Mutations in a minibinder against a ribbon-helix-helix protein

The target was a ribbon-helix-helix domain-containing protein from Pseudomonadota.

Target sequence: MCELYVKADPILYESRSRSLRIRGVVTTLRLENQFWDILREIAEVDGMTTNQLITKLYDEVMEYRGEVVNFASFLRVSCTRFLAQRRDNVVDLALVPRSA

Starting binder sequence: MSAAERIEKLIKELITKKLSREEQKELLKEIAEILAESGEGKQLAAVLKYLSHKDEELFKAFSDALAEAGEKAQDRKDVINQFKNQ

The predicted pose of the binder on its target:
């Protein structure tokens, strides 16, 4: 597993574009596969699909600002913050599930 | 020098030099600023991979620096401040 992510594996670092309908507008979003994987993980934690998460985040930015600029960069930053929070959180995906 | 080459050079310095914690944070801030302007997602993924083996303080410092640099591109400051005020 570490070899797959450490080597210059095109799957990890390759970008993939995806078209999403957000508020009736088709938006094309290009992100590296690593960030698509992180977004999917965030969405799973919140019990929604990746598209639902992205739409929710887009709506939140639009509500606060009335416009979205550089949304791909916003999503990458959001993924980074999720990873930072996960590292210092007692709830860790690498830990054995609790049954208490 | 391209943004990707600048970032890779700074990453090499981070890894190979004996740096104080404050020097490491300064280097990570410089990397974050270049990433926020250039949108080099591959290099961001590499930095995140490197930081996964480091302590929480460096990871948090990078995350904060990246969020701060992203705010300058636009009026994202209000959204980011709301998250911080939670």
């Amino acid at each position: 597993m570490c070899e797959l992510y450490v080597k210059a594996d095109p799957i990890l670092y390759e970008s993939r574009s995806r078209s999403l309908r957000i508020r009736g507008v088709v938006t094309t979003l290009r992100l590296e596969n690593q960030f698509w994987d992180i977004l999917r993980e965030i969405a799973e934690v919140d019990g929604m699909t990746t598209n639902q998460l992205i739409t929710k985040l887009y709506d939140e930015v639009m509500e606060y600002r009335g416009e979205v600029v550089n949304f791909a960069s916003f999503l990458r930053v959001s993924c980074t913050r999720f990873l930072a929070q996960r590292r210092d959180n007692v709830v860790d995906l690498a830990l054995v599930p609790r049954s208490a | 020098m391209s943004a990707a080459e600048r970032i890779e050079k700074l990453i090499k310095e981070l890894i190979t030099k004996k740096l104080s914690r404050e020097e490491q944070k300064e280097l990570l801030k410089e990397i974050a600023e270049i990433l926020a302007e250039s949108g080099e997602g591959k290099q961001l993924a590499a930095v995140l991979k490197y930081l996964s083996h480091k302590d929480e303080e460096l990871f948090k410092a990078f995350s904060d620096a990246l969020a701060e640099a992203g705010e300058k591109a636009q009026d994202r400051k209000d959204v980011i401040n709301q998250f911080k005020n939670q």

All structures and binding effects described here were predicted by computation, not measured.

1. With L to I at position 48 and V to A at position 79, the binder's predicted association with the target seemed to hold. On binder helix 3, I48 rested against target F35 and T80 just as leucine had, suggesting that either hydrophobic shape fitted. On helix 4, A79 gave up only glancing contacts with target Y64 and R65. The starting design remained the parent sequence.

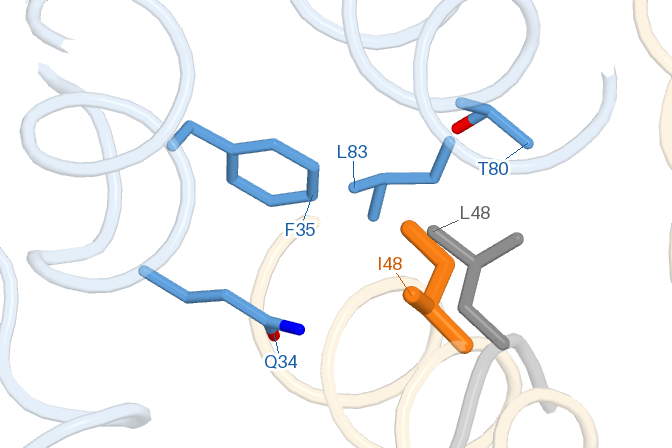
L to I at position 48, with the old side chain gray, the new one orange, and target Q34, F35, T80 and L83 blue. Dashes in these pictures mark polar contacts in a single prediction; the text follows the consensus of the predictions, so the two can differ.

2. Changing L to K at position 66 and Q to V at position 74 was predicted to compromise binding. On helix 4, L66 had packed against target V77 and T80, while Q74 had grazed target R65 and V69. The mutant could not be placed reliably and was dropped. Burying a charge at 66 was a plausible cause, though V74 may have contributed.

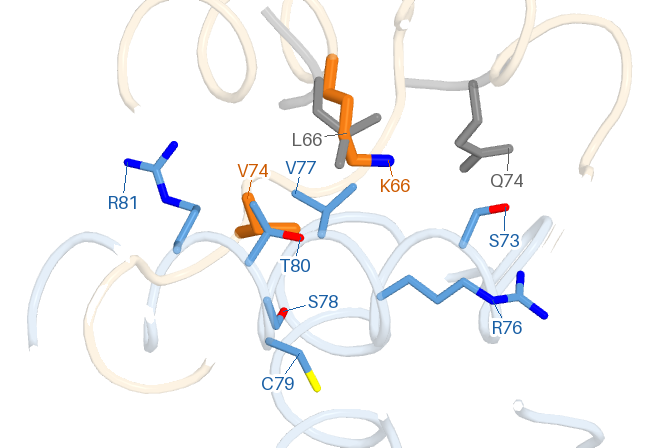
L to K at 66 and Q to V at 74, overlaid on the parent pose, with target residues including V77 and T80.

3. Against the parent sequence, the mutant with G to E at position 41 and V to D at position 79 lost on predicted affinity. It had no dependable pose and was set aside. G41, on helix 3, had lain beside target E32, F35 and R76, where glutamate might have met crowding or repulsion from E32. The effect of charging position 79 could not be separated out.

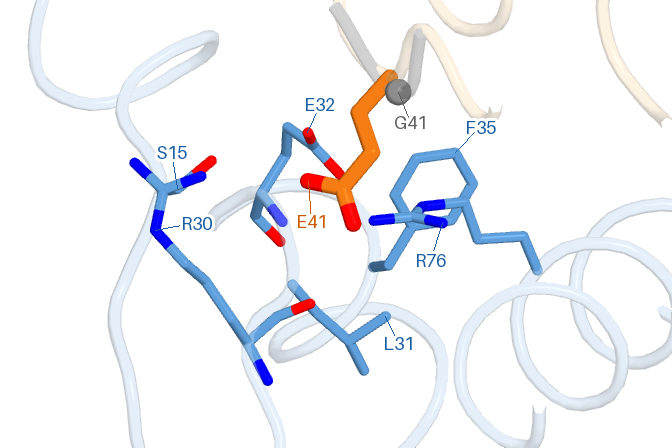
G to E at 41, overlaid on the parent pose, with target E32, F35 and R76.

4. With H to E at position 53 and F to S at position 62, modelled association seemed to deteriorate. H53 had made no stable target contact, whereas F62, on helix 4, had leaned on target T80. A small polar serine may have left a gap where the ring had been, but the mutant's placement was too uncertain to tell. Neither mutation was kept.

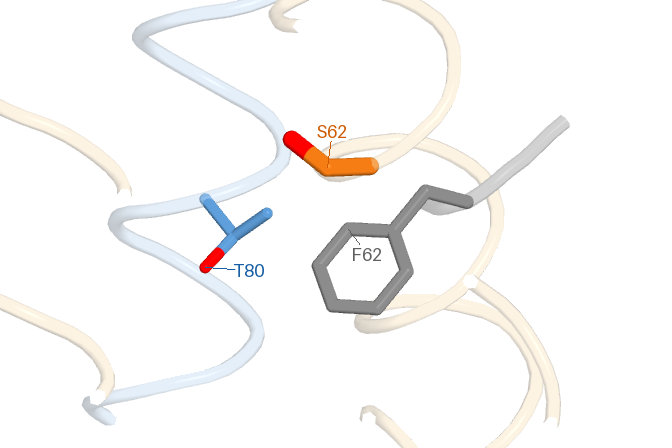
F to S at 62, with target T80.

5. Changing G to Q at position 41 and D to E at position 78 was expected to impair binding. D78, on helix 4, had only brushed target R65. No trustworthy pose emerged, and the parent sequence stayed. Since glutamine is neutral, any trouble it caused beside target E32, F35 and R76 probably came from bulk rather than charge.

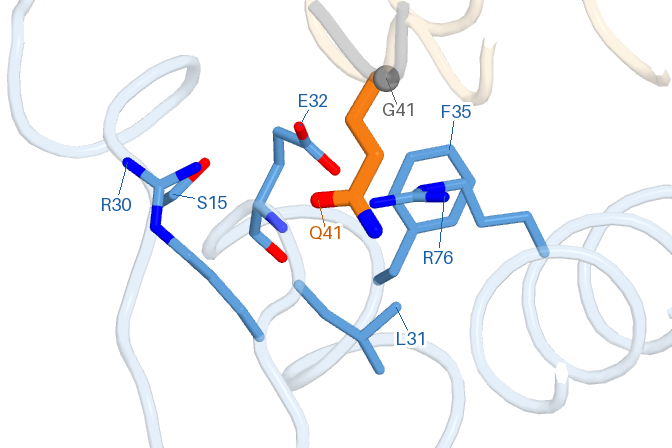
G to Q at 41, overlaid on the parent pose, with target E32, F35 and R76.

6. The mutant with A to I at position 46 and D to S at position 78 won on predicted affinity by a wide margin. On helix 3, alanine had scarcely reached target Y13, while the larger isoleucine packed against it, plausibly burying more of the aromatic ring. S78 kept only a light touch on target R65. The binder also shifted, so the gain could not be assigned to one contact. This mutant became the parent sequence.

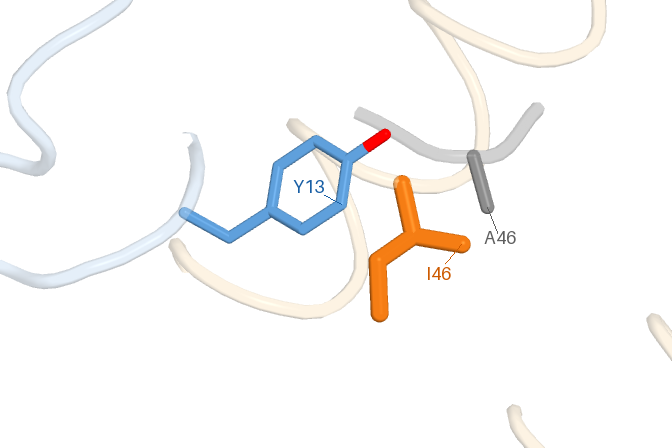
A to I at 46, with target Y13.

7. With K to L at position 49 and K to E at position 54, predicted association deteriorated sharply. On helix 3, K49 had skimmed target Y5 and Y13, and K54 had no lasting partner in the parent sequence. These sparse contacts did not explain the loss, and the mutant could not be positioned with confidence. It was discarded.

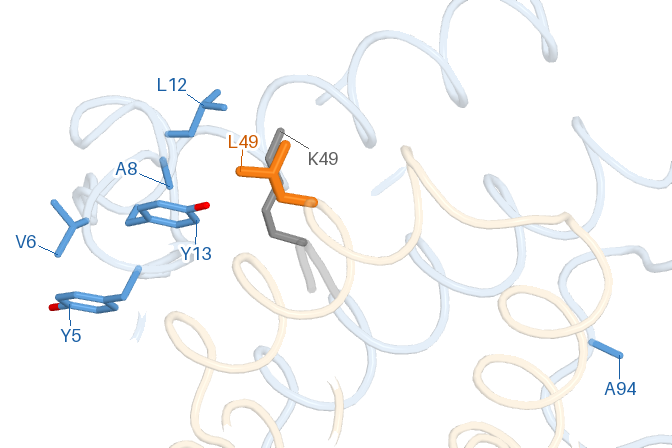
K to L at 49, with target residues including Y5, L12 and Y13.

8. Changing H to E at position 53 and F to L at position 59 was predicted to weaken binding. Position 53 still had no steady partner. On helix 4, F59 had covered target L83 and A84, but leucine retained only A84, suggesting that the ring's reach mattered. The binder shifted, bringing its I11 onto target Y5 and its L48 onto target L83, while its D75 lost a salt bridge to target R65. The parent sequence stood.

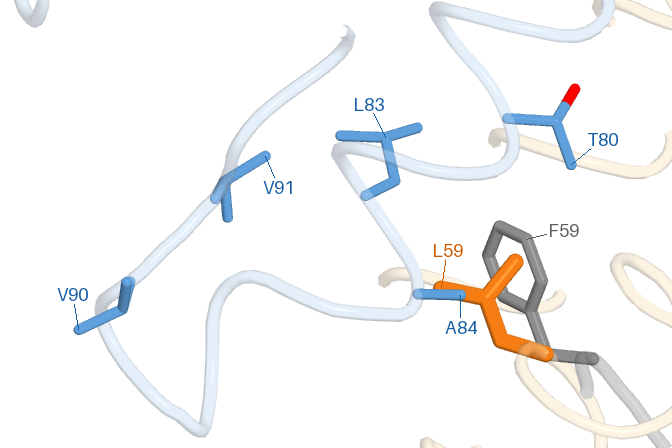
F to L at 59, with target T80, L83 and A84.

9. Against the parent sequence, the mutant with K to M at position 42 and S to N at position 52 lost on computed affinity. On helix 3, M42 preserved both the packing against target Y13 and the backbone hydrogen bond to target E32, while N52 just reached target R87. The contacts offered no clear reason for the decline, and the pair was dropped.

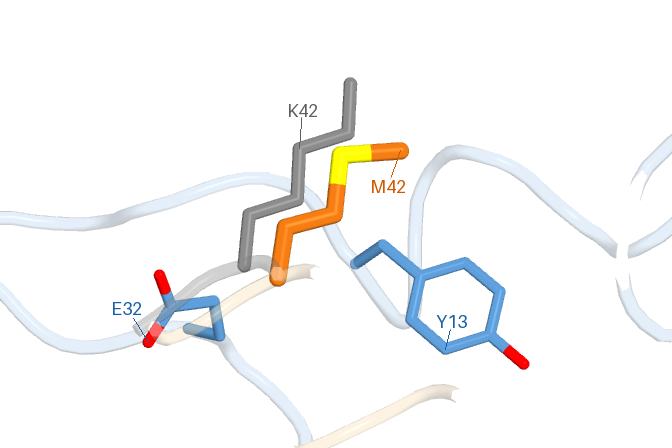
K to M at 42, with target Y13 and E32.

10. With S to R at position 63 and A to M at position 67, modelled association fell steeply. On helix 4, S63 had sat close to target T80, R81 and A84, and A67 had packed against R81. Long side chains may have crowded this surface, with arginine also bringing like charge toward target R81. No reliable pose was available to check this, and neither mutation was retained.

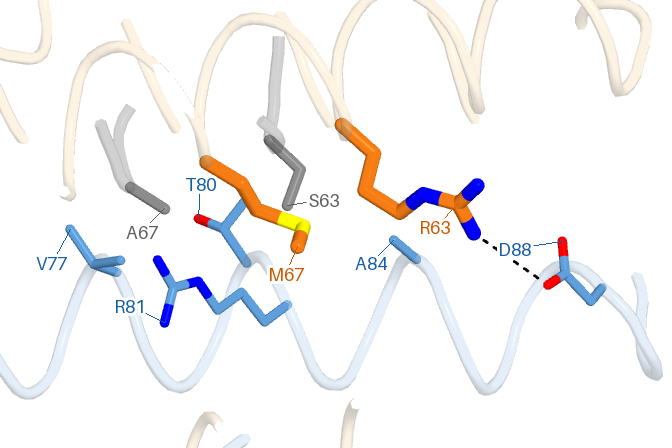
S to R at 63 and A to M at 67, with target T80, R81 and A84.

11. Changing L to V at position 48 and G to Y at position 70 was predicted to improve binding. Where glycine had offered no steady contact, Y70 reached from helix 4 across target S73, F74 and V77. V48 kept target T80 but let go of target F35, and in the shifted pose binder F59 also met T80. The added aromatic surface was a likely contributor, although it was not tested alone. Both mutations entered the parent sequence.

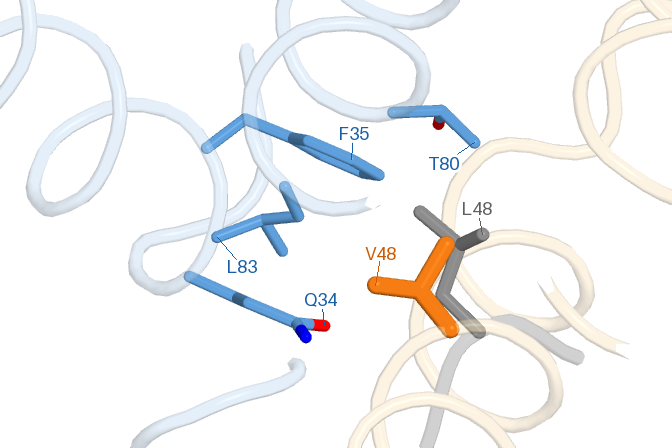
L to V at 48, with target Q34, F35, T80 and L83.

12. The mutant with D to I at position 64 and Q to D at position 74 lost heavily on predicted affinity. On helix 4, D64 had formed a salt bridge with target R81. Q74 had lain against target R65 and V69, hydrogen bonding to the latter's backbone. Isoleucine cannot pair with a charge, and aspartate may have been too short to replace glutamine. The mutant lacked a credible pose and was rejected.

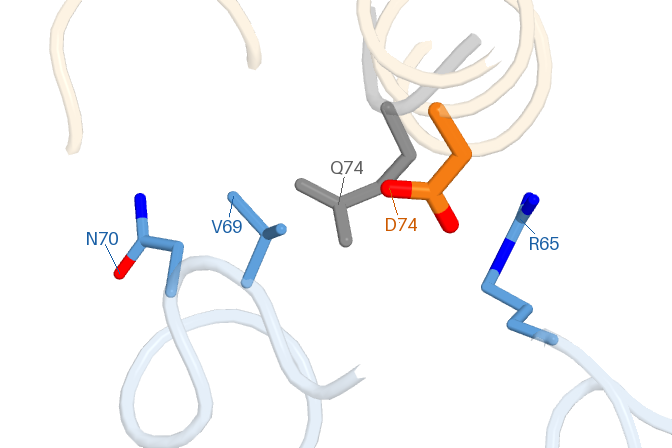
Q to D at 74, overlaid on the parent pose, with target R65, V69 and N70.

13. With K to S at position 42 and K to F at position 49, computed association seemed to hold. S42 kept the backbone hydrogen bond to target E32 but lost the packing on target Y13. F49 added target A8 to the existing contact with target L12. Binder A45 also gained target E32, and binder I46 gained target L4 and Y5. Gains and losses may have cancelled, and the parent sequence was unchanged.

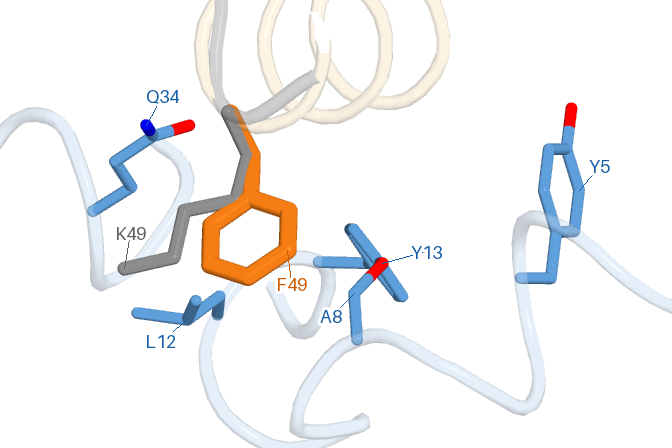
K to F at 49, with target residues including A8 and L12.

14. Changing E to D at position 56 and S to N at position 63 was predicted to compromise binding severely. On helix 4, D56 turned a faint contact with target R87 into a salt bridge, but sat near the like charge of target D88. N63 pressed against target T80, R81 and A84 and hydrogen bonded to the R81 backbone. Binder K54 gained a backbone hydrogen bond to target R87, yet binder F59 lost target T80 and binder D64 lost its bridge to target R81. Repulsion and crowding may have outweighed the new bonds, and the mutant was dropped.

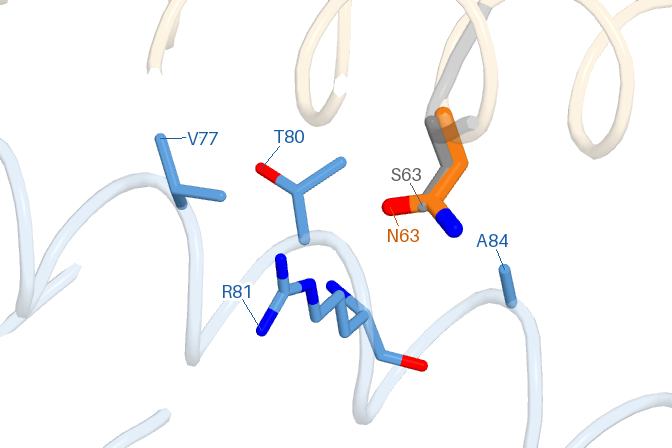
S to N at 63, with target V77, T80, R81 and A84.

15. Against the parent sequence, the mutant with I to L at position 11 and I to V at position 46 tied on predicted affinity. Position 11, on helix 1, lost target C2, while V46 released target V6 but held target Y13. The bridge from binder D64 to target R81 also disappeared, suggesting that these lost contacts were dispensable here. The parent sequence was retained.

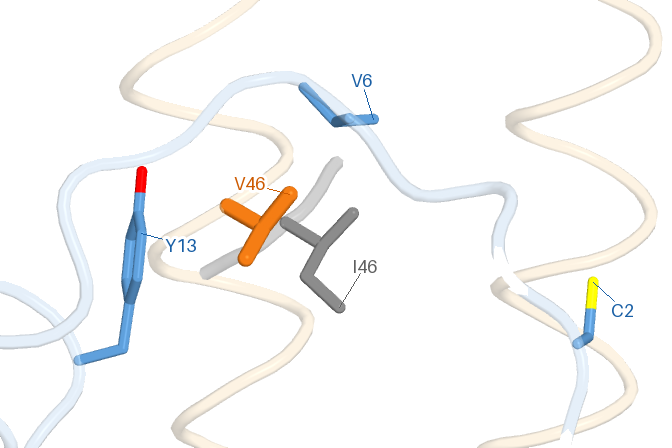
I to V at 46, with target C2, V6 and Y13.

16. With G to N at position 41 and F to V at position 59, predicted association deteriorated greatly. N41 settled against target R76, and V59 kept target L83 and A84 but not T80. Binder V48 and L66 also lost target T80, and binder K42 lost its backbone bond to target E32. New packing by binder A45, I46 and K49 on target E32, Y5 and Y13, respectively, apparently could not compensate. Neither mutation went forward.

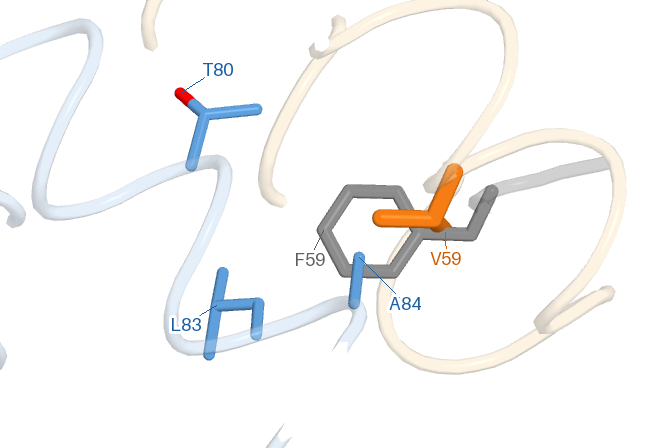
F to V at 59, with target T80, L83 and A84.

17. Changing I to F at position 11 and L to Y at position 35 was predicted to strengthen binding. F11 exchanged target C2 for target V6. On helix 2, L35 had made no stable contact, but tyrosine, which combines a ring with a hydroxyl, both packed against and hydrogen bonded to target S73 and R76. Binder A45 gained target E32, binder K49 gained target Y13, and binder K60 formed a salt bridge with target D88. Either mutation could have helped, and both joined the parent sequence.

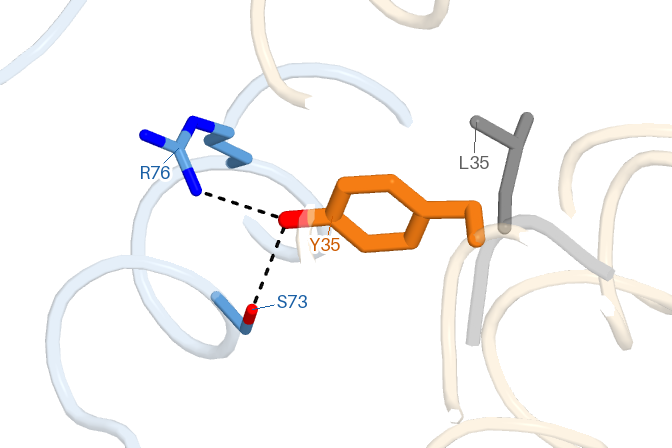
L to Y at 35, with target S73 and R76.

18. The mutant with K to E at position 12 and K to Q at position 77 tied with the parent sequence on modelled affinity. Position 12, on helix 1, had no steady target contact with either charge. On helix 4, K77 had grazed target V69 and N70, and glutamine grazed only V69. Both sites seemed peripheral, and the mutations were not adopted.

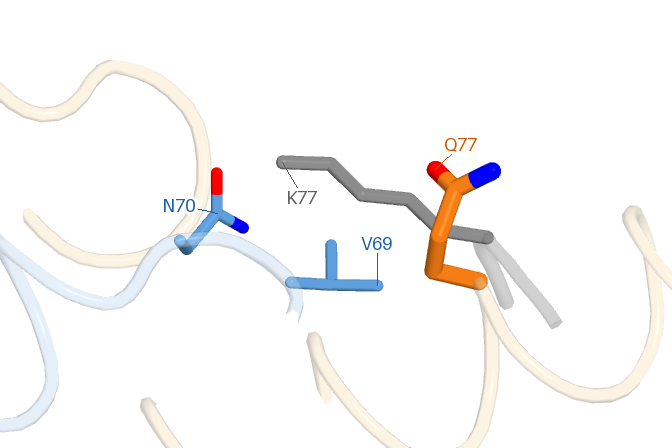
K to Q at 77, with target V69 and N70.

19. With K to I at position 77 and S to Q at position 78, predicted association seemed to hold. I77 made fuller contact with the hydrophobic target V69. Position 78 traded a hydrogen bond to target E67 for one to the backbone of target R65, and binder D64 lost its bridge to target R81. The exchanges appeared to balance, leaving the parent sequence in place.

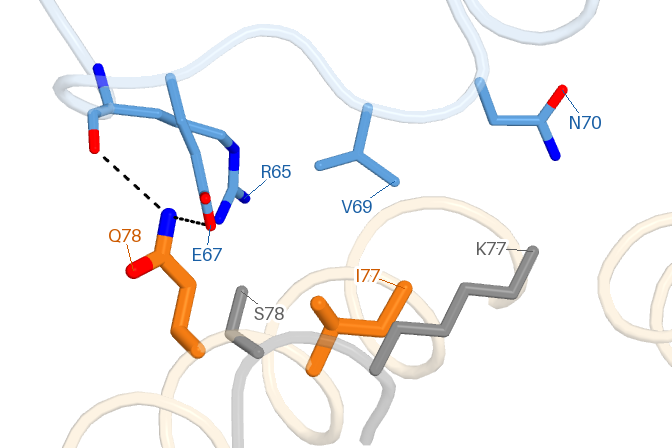
K to I at 77 and S to Q at 78, with target R65, E67, V69 and N70.

The best design overall was mutant 17, which had a confidently modelled interface and was predicted to bind far better than the start. It carried F11, Y35, I46, V48, Y70 and S78.

Final binder sequence: MSAAERIEKLFKELITKKLSREEQKELLKEIAEIYAESGEGKQLAIVVKYLSHKDEELFKAFSDALAEAYEKAQDRKSVINQFKNQ

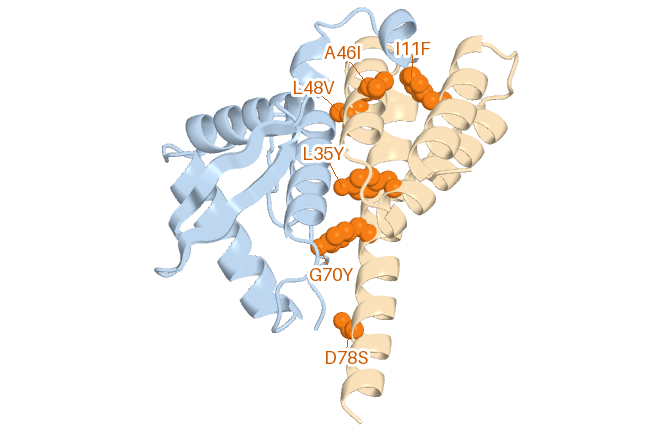
The final complex, with the target pale blue, the binder pale orange, and side chains that differ from the start as orange spheres.

The predictions favored a hydrophobic face on binder helices 3 and 4. L44, A45 and a branched side chain at 46 covered the patch around target Y13 and F35. An aliphatic residue at 48, together with F59 and L66, covered target V77, T80, L83 and A84. Aromatics extended this face, with Y70 on target S73, F74 and V77, Y35 on target S73 and R76, and F11 on target V6. Polar side chains complemented the target's charges: binder K60 met target D88, and binder E71, Q74 and D75 met target R65.

Because mutations came in pairs, advice on any one position remained an inference. The predictions favored keeping glycine at 41, small residues at 63 and 67, and glutamine at 74. They argued against shrinking the rings at 59 or 62, putting a charge at 66, or adding polar bonds at the expense of existing packing.